# A Greasy Patch Among Charges: Binding a Bacterial Oxidase Domain

How does a small protein hold on to a surface where oily and charged residues sit side by side? That is the problem posed by this target, a pyridoxamine 5'-phosphate oxidase N-terminal domain-containing protein from bacteria. At the site in question, its Trp109, Pro110, Leu47 and Leu15 offer greasy surface, while Asp45, Asp102, Glu108, Lys52 and Arg106 place charges of both signs close by. A binder has to cover the first group without mishandling the second.

The binder is a minibinder of 63 residues that meets the target mainly through its second and third helices. Every structure and every verdict on binding below is calculated, not measured in a laboratory. Each variant is built from the working design, meaning the best one so far, and replaces it only if it is predicted to do better.

Target sequence: MNRSDLVAFLRRHSLAVQATTSSSGAPQAAVVGIVVTEDLELFFDTLDDTRKLQNLRRDPRVAFVIGWSEDAPTVQYEGIADEPKGDELERLKKLYFERFPDGPSREEWPGITYVRVKPTWIRHSDFGGAAPRITELNAAELARL

Starting design: RSVEDYGVELNGDVSEDDLEELLEFVESQGASPKLTKAVLKDAVANPGIPLEQAKFNFLQIYN

Folding the sequences together gives this model.
């Protein structure tokens, strides 16, 4: 599976289940609306007082599940979150607003915050054929992809 | 409180009853008055989004 195929699969999904860790190390999950860049980065908006953002500001390690329909492929995605600024933020916002037309009006929401995730590990699992097809990419393989 | 009490301008493209229901929902979640007003303005700006989708969109961002 090449990068273009993986990007295309991820972009068929507007929602992901995101996992973060609390201050005690306990897992916490939430649904987020995502966009996916050509470089397999994720981007979403949230509010600055949410558990998920407070967790990421303390420990930027994050995981996602993308795609969970029966007999369809699923992606497990691990990465490192940051809060982009300047031109990079504006580029990512443009991509986000193309997917979520209500995104521009949310710029006025008090506490609105934007998060980018750079992948460190991805597994694509397809159980819909005669045999399972598993593609797993570590950070080095993602950098060469 | 009502949509009018928040000072949100209605434009006829969005049901006032739907906006009042959205208001009640957002307040029930504990949103500040400032955030509540912003959510109502967002709904008026995006009239094609059904009420239940607007509630879901708010929750996934607010949670």
């Amino acid at each position: 599976m090449n990068r273009s195929d993986l990007v295309a699969f991820l972009r068929r999904h507007s929602l992901a289940v995101q996992a973060t860790t609390s201050s005690s190390g306990a897992p916490q999950a939430a649904v987020v609306g995502i966009v996916v860049t050509e470089d397999l980065e994720l981007f979403f908006d949230t509010l600055d007082d949410t558990r998920k953002l407070q967790n990421l500001r303390r420990d930027p390690r994050v995981a996602f599940v993308i795609g969970w329909s029966e007999d369809a492929p699923t992606v497990q995605y691990e990465g490192i979150a940051d809060e982009p600024k300047g031109d990079e933020l504006e580029r990512l916002k443009k991509l986000y607003f193309e997917r979520f037309p209500d995104g521009p009006s949310r710029e006025e929401w008090p506490g609105i915050t934007y998060v980018r995730v750079k992948p460190t590990w991805i597994r694509h699992s397809d159980f819909g054929g005669a045999a399972p097809r598993i593609t797993e990419l570590n950070a080095a393989e993602l950098a060469r992809l | 409180r009502s949509v009018e009490d928040y000072g949100v301008e209605l434009n006829g493209d969005v049901s006032e009853d739907d906006l009042e229901e959205l208001l009640e929902f957002v307040e029930s979640q504990g949103a500040s008055p400032k955030l509540t007003k912003a959510v109502l303005k967002d709904a008026v700006a995006n009239p094609g989004i059904p009420l239940e989708q607007a509630k879901f969109n708010f929750l996934q961002i607010y949670n």

## The third helix and the core behind it

What happens when Phe58, in the binder's third helix, becomes leucine? In the starting design its aromatic ring packs against the target's Trp109. The mutation F58L keeps the position greasy but removes the ring.

Result: The variant is predicted to impair binding, so the starting design remains the working design. Leu58 still rests on the target's Trp109, and the binder's Asp42 now reaches that tryptophan too. In exchange, the binder's Asn46 no longer packs against the target's Asp102, and Gln60 loses its hydrogen bond to the backbone of Gly33. A likely reason is that leucine has no aromatic face to offer a tryptophan.

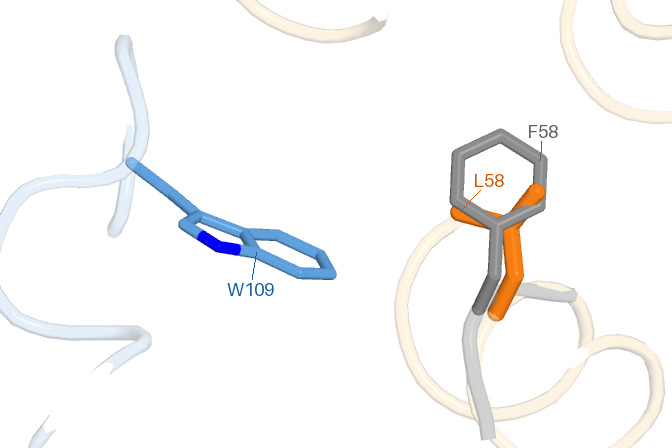
Close-up of F58L, with the old side chain in gray, the new one in orange and the target's Trp109 in blue. These views use one predicted model apiece and draw its polar contacts as dashes; the text counts only contacts that most of the models share.

Can a positive charge serve at position 60, further along the same helix? Gln60 hydrogen-bonds through its side chain to the backbone of the target's Gly33, and through its own backbone to the target's Lys52. The mutation is Q60R.

Result: The predicted effect is positive, and Arg60 is carried forward into the working design. The modelled contacts do not explain why. Both of Gln60's hydrogen bonds disappear, as does one from the backbone of the binder's Ile61 to the target's Thr46, and Arg60 lies near the target's Arg106, a like charge that should not help by itself.

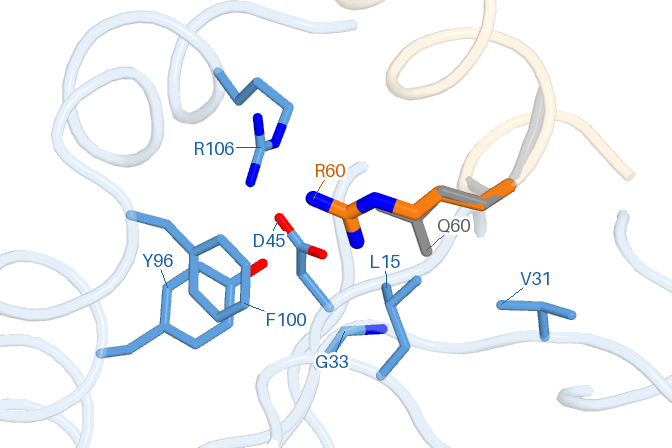
Close-up of Q60R, with the target's Asp45, Arg106, Gly33 and Phe100 among the residues drawn.

What if the charge at position 60 is reversed while its neighbor changes shape? This variant combines R60E with I61L. Arg60 sits near the target's Arg106, and Ile61 packs against the target's Thr46, Leu47, Arg106 and Trp109.

Result: This variant is less likely to bind, by the model, and the working design keeps Arg60 and Ile61. Glu60 now lies on the target's Val32. Leu61 holds on to Leu47, Arg106 and Trp109 and adds Asp45. One plausible reason is that a charged glutamate gains little from resting on a valine, but the two mutations came together, so neither can be blamed alone.

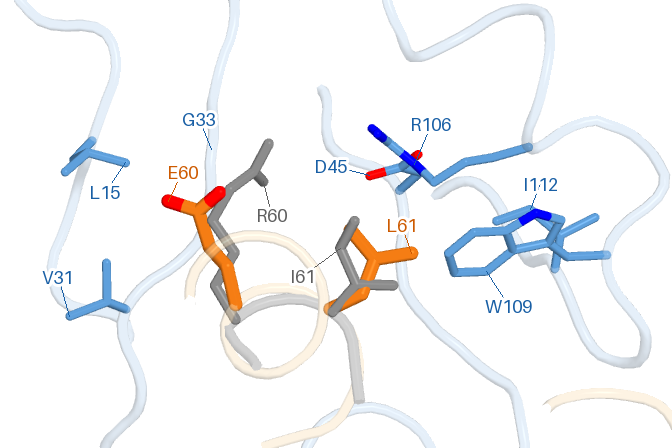
Close-up of R60E and I61L, with the target's Asp45, Arg106, Trp109 and Val31 among the residues drawn.

Does a residue that never touches the target matter? Val26 lies in the binder's first helix and has no steady contact with the target. The mutation V26M gives it a longer, still greasy side chain.

Result: It does seem to matter, since the variant is predicted to impair binding and is set aside. Met26 makes no steady target contact either. Elsewhere, the binder's Leu35 trades the target's Pro110 for Leu47, and the backbone of Ile61 gains hydrogen bonds to Thr46 and Lys52. None of this explains the loss. The effect may be indirect, perhaps through how the longer side chain fits within the binder itself.

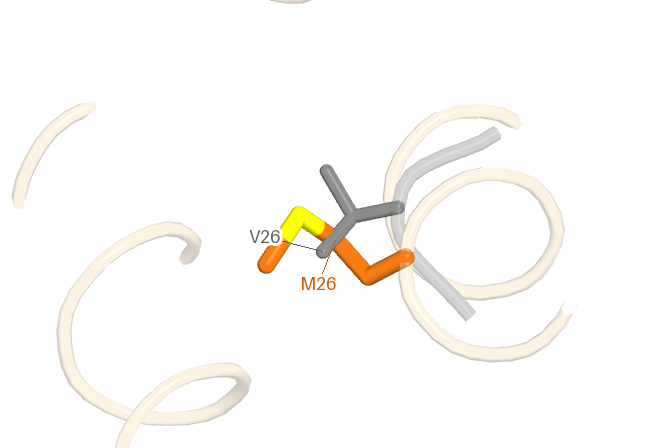
Close-up of V26M, where no target residue is close enough to be drawn.

How much does the greasy contact at position 56 count? Phe56, near the start of the interface part of helix 3, packs against the target's Leu15. The mutation F56Q puts a polar side chain there.

Result: The predicted effect is negative, and Phe56 stays. Gln56 has no steady contact with the target, although the binder's Arg60 now touches Val31, Val32 and Gly33. The likely reason is polarity: glutamine is a poor partner for a leucine.

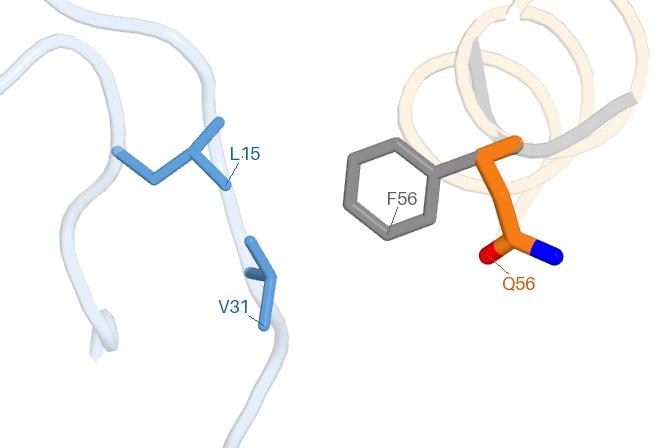
Close-up of F56Q, with the target's Leu15 and Val31 drawn.

## The second helix beside Trp109 and Asp102

Can two greasy contacts be reshaped at once? This variant joins A38T, in helix 2, to I61L, in helix 3. Ala38 packs against the target's Trp109, while Ile61 covers Thr46, Leu47, Arg106 and Trp109.

Result: The model sees practically no difference, and the working design stands unchanged. Thr38 touches the target's Trp109 and Pro110. Leu61 packs against Asp45, Thr46, Arg106 and Trp109, and its backbone pairs with that of Leu47. The binder's Leu35, however, lets go of Pro110. Gains and losses may simply offset each other, and opposite effects of the two mutations could be hidden here.

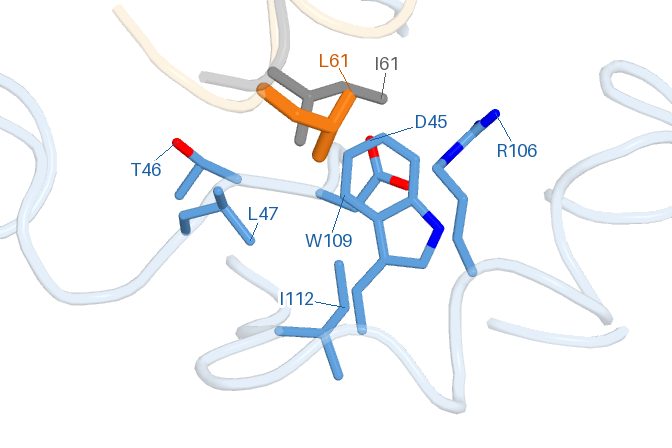
Close-up of I61L, with the target's Asp45, Leu47, Arg106 and Trp109 among the residues drawn.

What becomes of the acidic residue in helix 2? Asp42 hydrogen-bonds to the target's Ser105 but also sits close to Asp102, which carries the same charge. The variant pairs D42H with I49T, in a loop where Ile49 packs against that same Asp102.

Result: The variant is predicted to improve binding, and both mutations are carried forward. His42 now hydrogen-bonds to the side chain and the backbone of the target's Asp102, and packs against Ser105, Arg106 and Trp109 as well. Thr49 has no steady target contact. Nearby, the binder's Lys41 gains a salt bridge with Glu108. Removing a negative charge from beside Asp102 is a likely reason, though this variant cannot separate the two mutations.

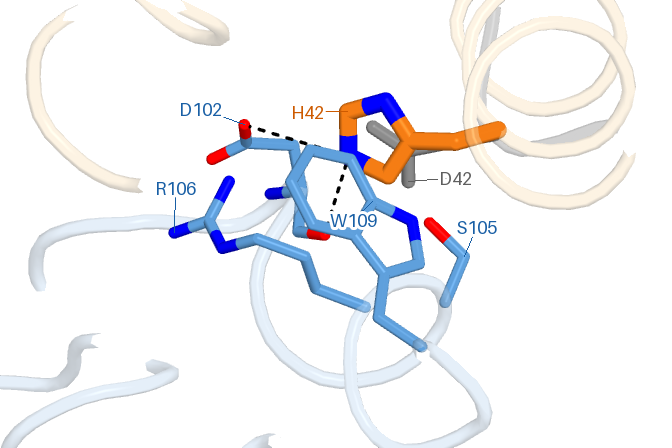
Close-up of D42H, with the target's Asp102, Ser105, Arg106 and Trp109 drawn.

Would a greasier position 34 and a more polar ring at position 58 suit the surface? The mutations are K34M, in helix 2, and F58Y, in helix 3. Lys34 packs against the target's Pro110, and Phe58 against Trp109.

Result: By the model, this variant is far less likely to bind, and the working design is kept. Met34 and Tyr58 both hold their old partners. What goes missing lies elsewhere: His42 loses one of its hydrogen bonds to the target's Asp102, and Ile61 its packing on Asp45. Those changes hardly account for so large a drop, and the blame cannot be divided between the two mutations.

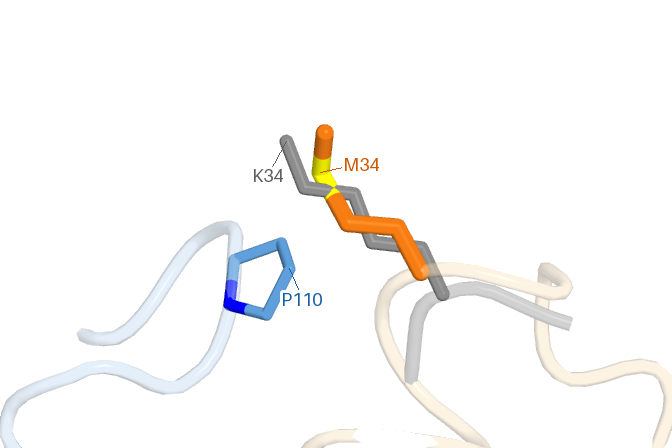
Close-up of K34M, with the target's Pro110 drawn.

## The loop ends and the charged neighbors

Does the side chain matter at the binder's last residue? Asn63 lies in the loop after helix 3, and its backbone hydrogen-bonds to the target's Lys52. The mutation N63Q lengthens the side chain and keeps its polar amide.

Result: The predicted effect is essentially nil, and Asn63 remains. Gln63 makes the same backbone hydrogen bond to Lys52. That fits the chemistry, because a contact made by the backbone need not depend on the side chain.

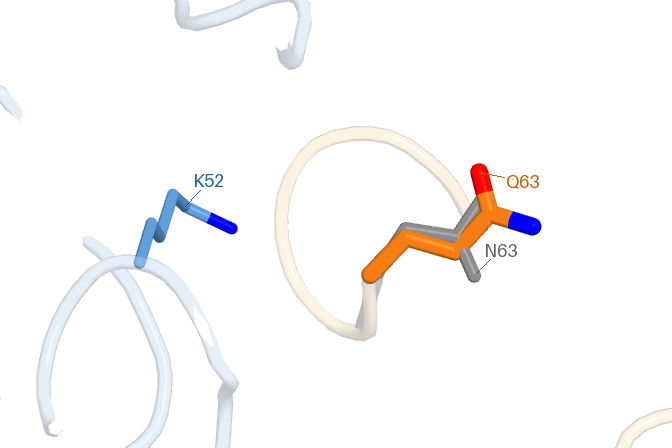
Close-up of N63Q, with the target's Lys52 drawn.

What if a loop contact shrinks while position 60 turns acidic? In the working design, Asn46 packs against the target's Asp102 and hydrogen-bonds to Ser105. Arg60 forms a salt bridge with Asp45, although it still lies near Arg106. The variant carries N46S and R60E.

Result: Binding is predicted to be greatly impaired, and neither mutation is kept. Ser46 has no steady target contact, and Glu60 rests on Val32. The binder's Lys41 also loses its salt bridge with Glu108. Glutamate cannot form the salt bridge that arginine makes with Asp45, which probably contributes, but the loss at Asn46 may matter as much.

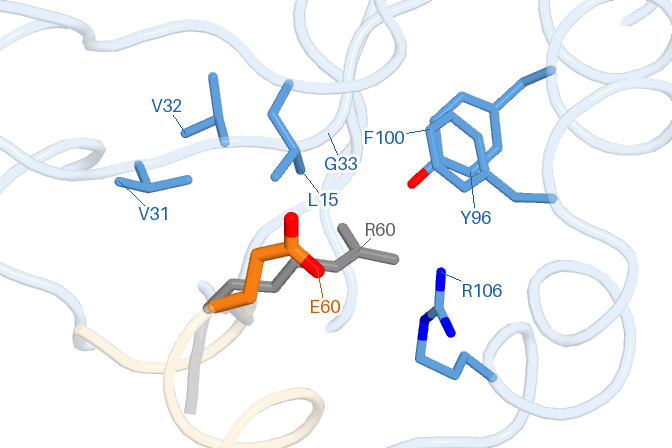
Close-up of R60E, with the target's Arg106, Val32, Val31 and Phe100 among the residues drawn.

Which does position 42 prefer, histidine or aspartate? His42 hydrogen-bonds to the target's Asp102 and packs against Asp102, Ser105, Arg106 and Trp109. The mutation H42D restores the original acid while Thr49 stays in place, so position 42 is tested alone.

Result: This variant is predicted to impair binding, and His42 stays. Asp42 hydrogen-bonds to the target's Ser105 and Trp109, and the binder's Asn57 regains a hydrogen bond to Asp102. Lys41, though, loses its salt bridge with Glu108. The likely reason is charge, since an acid is a poor choice in the neighborhood of Asp102.

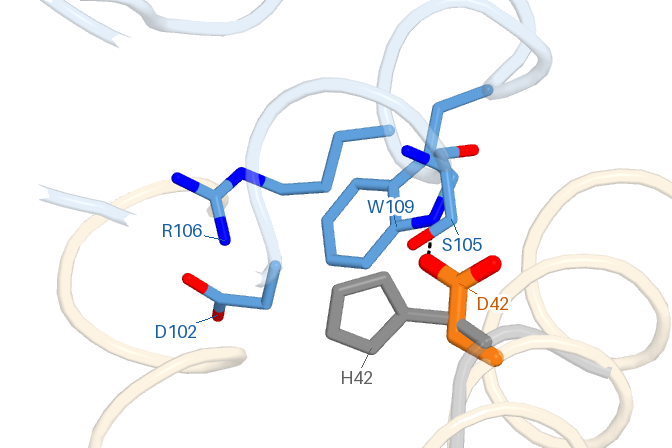
Close-up of H42D, with the target's Asp102, Ser105, Arg106 and Trp109 drawn.

## The greasy face over Trp109 and Leu47

Can helix 2 use a large aromatic residue at position 35? Leu35 packs against the target's Trp109 in the working design. The mutation L35Y brings a bigger side chain with a polar hydroxyl.

Result: The predicted effect is strongly negative, and Leu35 remains. Tyr35 hydrogen-bonds to the target's Asp49 and packs against Pro110, but it no longer covers Trp109. The binder's Phe58 loses Trp109 too. The larger, more polar residue probably costs more greasy contact than its new hydrogen bond returns.

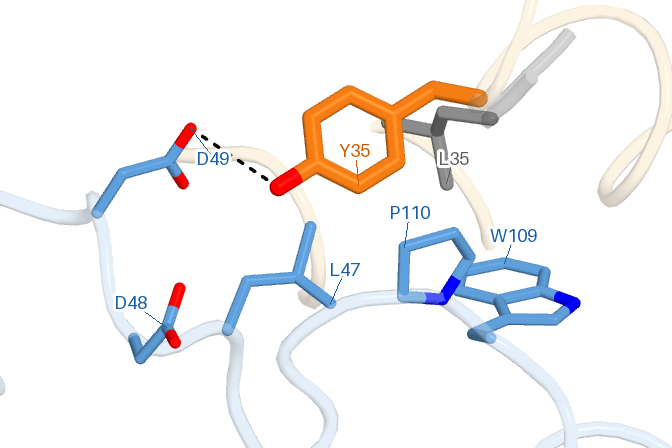
Close-up of L35Y, with the target's Asp49, Trp109, Pro110 and Leu47 among the residues drawn.

How much of Phe58 is needed? Its ring packs against the target's Trp109, and the mutation F58A cuts the side chain down to a single methyl group.

Result: The model makes this variant far less likely to bind, so Phe58 is retained. Ala58 only grazes Trp109. One of His42's hydrogen bonds to Asp102 is lost as well, along with Ile61's packing on Asp45. Size is the likely reason: alanine is too small to cover a tryptophan.

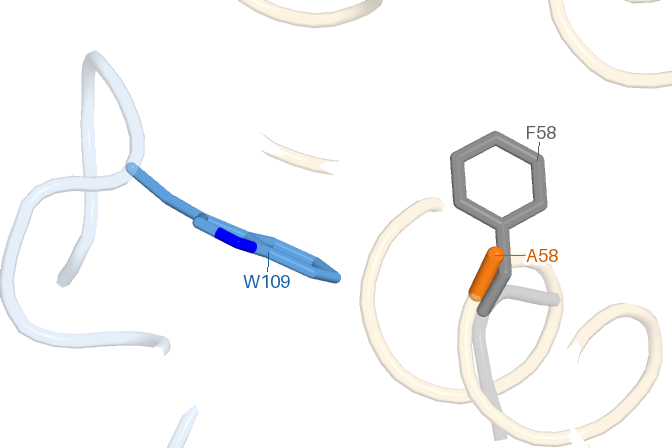
Close-up of F58A, with the target's Trp109 drawn.

Can the end of helix 3 be made more polar? Tyr62 packs against the target's Leu47, and the backbone of Asn63 hydrogen-bonds to Lys52. The variant combines Y62H with N63D.

Result: The variant is predicted to impair binding, and the working design is unchanged. His62 still packs against Leu47, and the backbone of Asp63 still reaches Lys52. Farther off, Lys41 loses its salt bridge with Glu108, and His42 one hydrogen bond to Asp102. Histidine is more polar than tyrosine and may suit Leu47 less well, but the mutations were not tested apart.

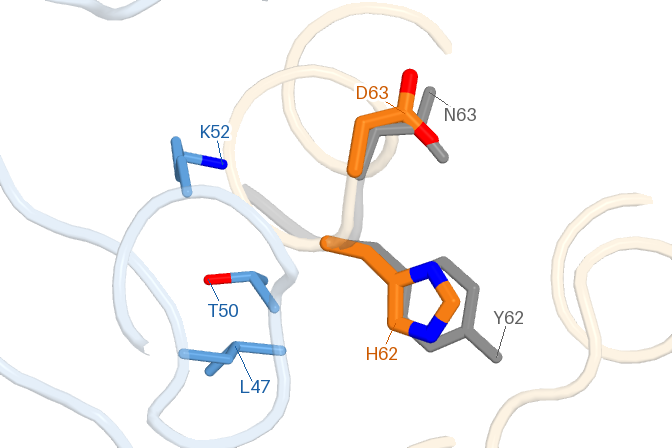
Close-up of Y62H and N63D, with the target's Leu47, Thr50 and Lys52 drawn.

What do a bulkier aliphatic residue and a lost charge do to helix 2? Val39 packs against the target's Trp109, and Lys41 forms a salt bridge with Glu108. The mutations are V39I and K41Y.

Result: The predicted effect is negative, and both original residues stay. Ile39 keeps its place on Trp109, while Tyr41 finds no steady partner. The binder's Phe58 also loses Trp109. Tyrosine has no positive charge to offer Glu108, a likely part of the cost, though the share due to Ile39 is unknown.

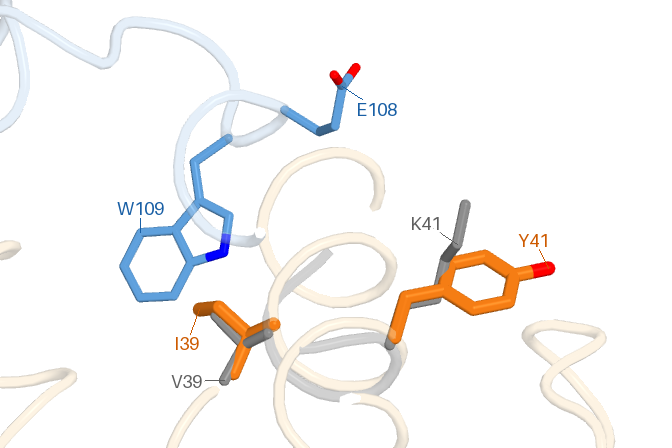
Close-up of V39I and K41Y, with the target's Glu108 and Trp109 drawn.

Will helix 2 accept a proline, and the loop after it an acid? The variant carries V39P and N46D. Val39 packs against the target's Trp109, and Asn46 packs against Asp102 and hydrogen-bonds to Ser105.

Result: Binding is predicted to be greatly impaired, and the variant is dropped. The model gives no trustworthy bound structure, so no new contacts can be described. Proline lacks the backbone hydrogen that helices normally use for hydrogen bonding, so it may disturb helix 2. The contribution of Asp46 remains unseparated.

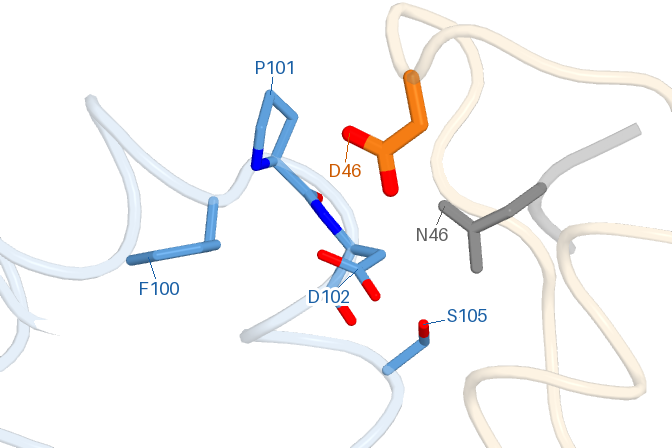
Close-up of N46D, laid onto the earlier design's pose, with the target's Asp102, Ser105, Phe100 and Pro101 drawn.

## Positions 60 and 42, near Asp45 and Asp102

Could position 60 work through greasy contact instead of charge? Arg60 forms a salt bridge with the target's Asp45 and lies near Arg106. The mutation R60L removes the charge altogether.

Result: The variant is less likely to bind, by the model, and Arg60 is kept. Leu60 packs against the target's Leu15 and Val31. That new greasy contact apparently does not repay the lost salt bridge.

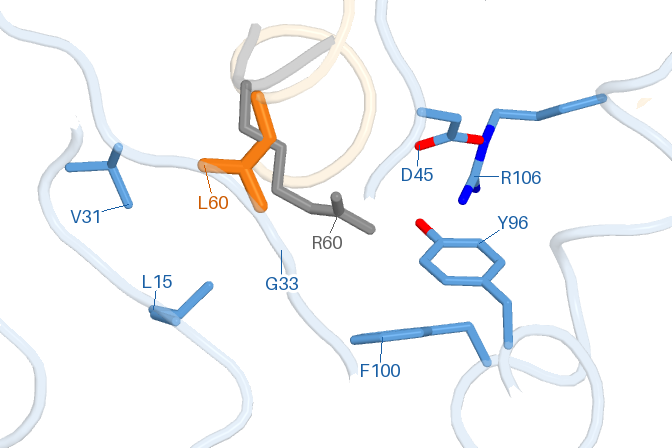
Close-up of R60L, with the target's Leu15, Val31, Asp45 and Arg106 among the residues drawn.

Is histidine a fair substitute at the same place? The mutation R60H starts from the same Arg60, with its salt bridge to the target's Asp45 and its like-charged neighbor Arg106.

Result: Again the variant is predicted to impair binding, and the working design holds. His60 packs against the target's Val31, and its backbone hydrogen-bonds to Lys52, but the salt bridge is gone. Histidine is shorter than arginine and often uncharged, which probably makes it a weaker partner for Asp45.

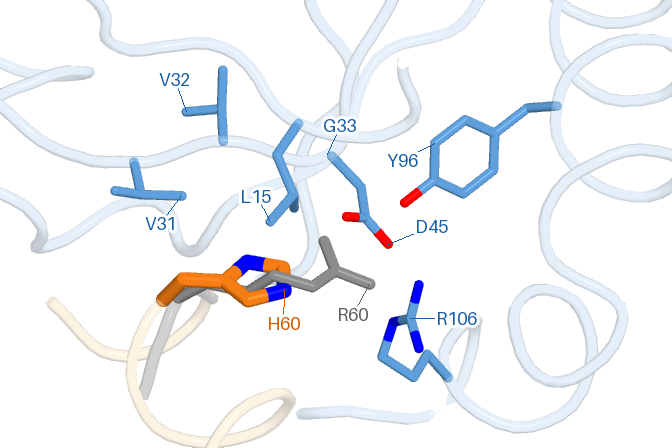
Close-up of R60H, with the target's Val31, Asp45, Arg106 and Val32 among the residues drawn.

Does position 42 need a ring at all? His42 hydrogen-bonds to the target's Asp102 and packs against Asp102, Ser105, Arg106 and Trp109. The mutation H42S leaves a small, neutral, polar side chain.

Result: The variant is predicted to improve binding, and Ser42 enters the working design. Its side chain hydrogen-bonds to the target's Ser105, at both side chain and backbone, and to Trp109, which it also packs against. The binder's Asn57 regains its hydrogen bond to Asp102, while Lys41 gives up its salt bridge with Glu108. Serine probably suits the site because it can hydrogen-bond without bringing a negative charge near Asp102.

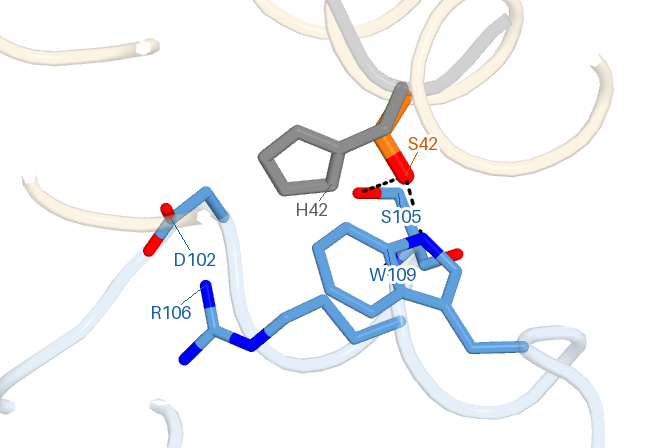
Close-up of H42S, with the target's Asp102, Ser105, Arg106 and Trp109 drawn.

This last working design is the overall best. It differs from the start by D42S, I49T and Q60R, and the model makes it far more likely to bind than the starting design, with a confidently predicted interface.

Final design: RSVEDYGVELNGDVSEDDLEELLEFVESQGASPKLTKAVLKSAVANPGTPLEQAKFNFLRIYN

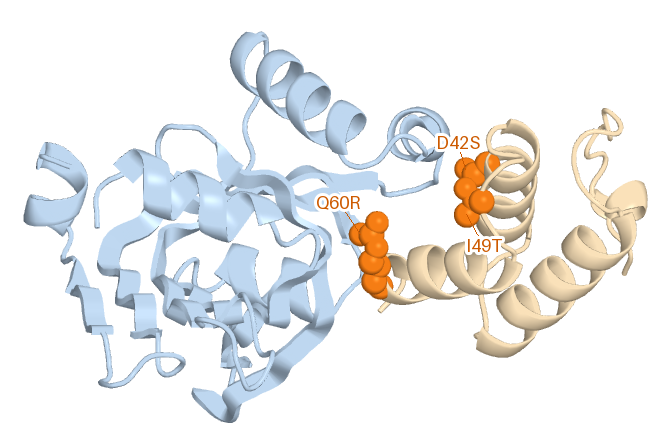
The whole final complex, with the target in pale blue, the binder in pale orange and the side chains that differ from the start as orange spheres.

## What this target wants from a binder

The predictions favor a greasy core around the target's Trp109. Phenylalanine at position 58 is the clearest case: leucine is worse and alanine far worse, while tyrosine fails badly only in company with K34M. Leucine suits position 35, and tyrosine there is strongly disfavored. Phenylalanine at position 56 is preferred over glutamine beside the target's Leu15. Position 61 seems to want an aliphatic residue, and leucine may be tolerated there, though it was never tested alone.

Around this core, charge needs care. Position 60 favors arginine, plausibly for its salt bridge with the target's Asp45; leucine and histidine are each worse, and glutamate appears only in losing pairs. Position 42 favors a small, neutral, polar residue: serine is predicted to beat histidine, which beats aspartate. An acid near the target's Asp102 is best avoided.

Other lessons are softer. Keeping Asn46, Val39, Lys41 and Tyr62 is prudent, but their replacements were tried only in pairs. Proline within helix 2 looks risky for the same reason. The separate value of Thr49 is unknown, position 63 accepts glutamine, and V26M is a reminder that a residue away from the interface can still matter.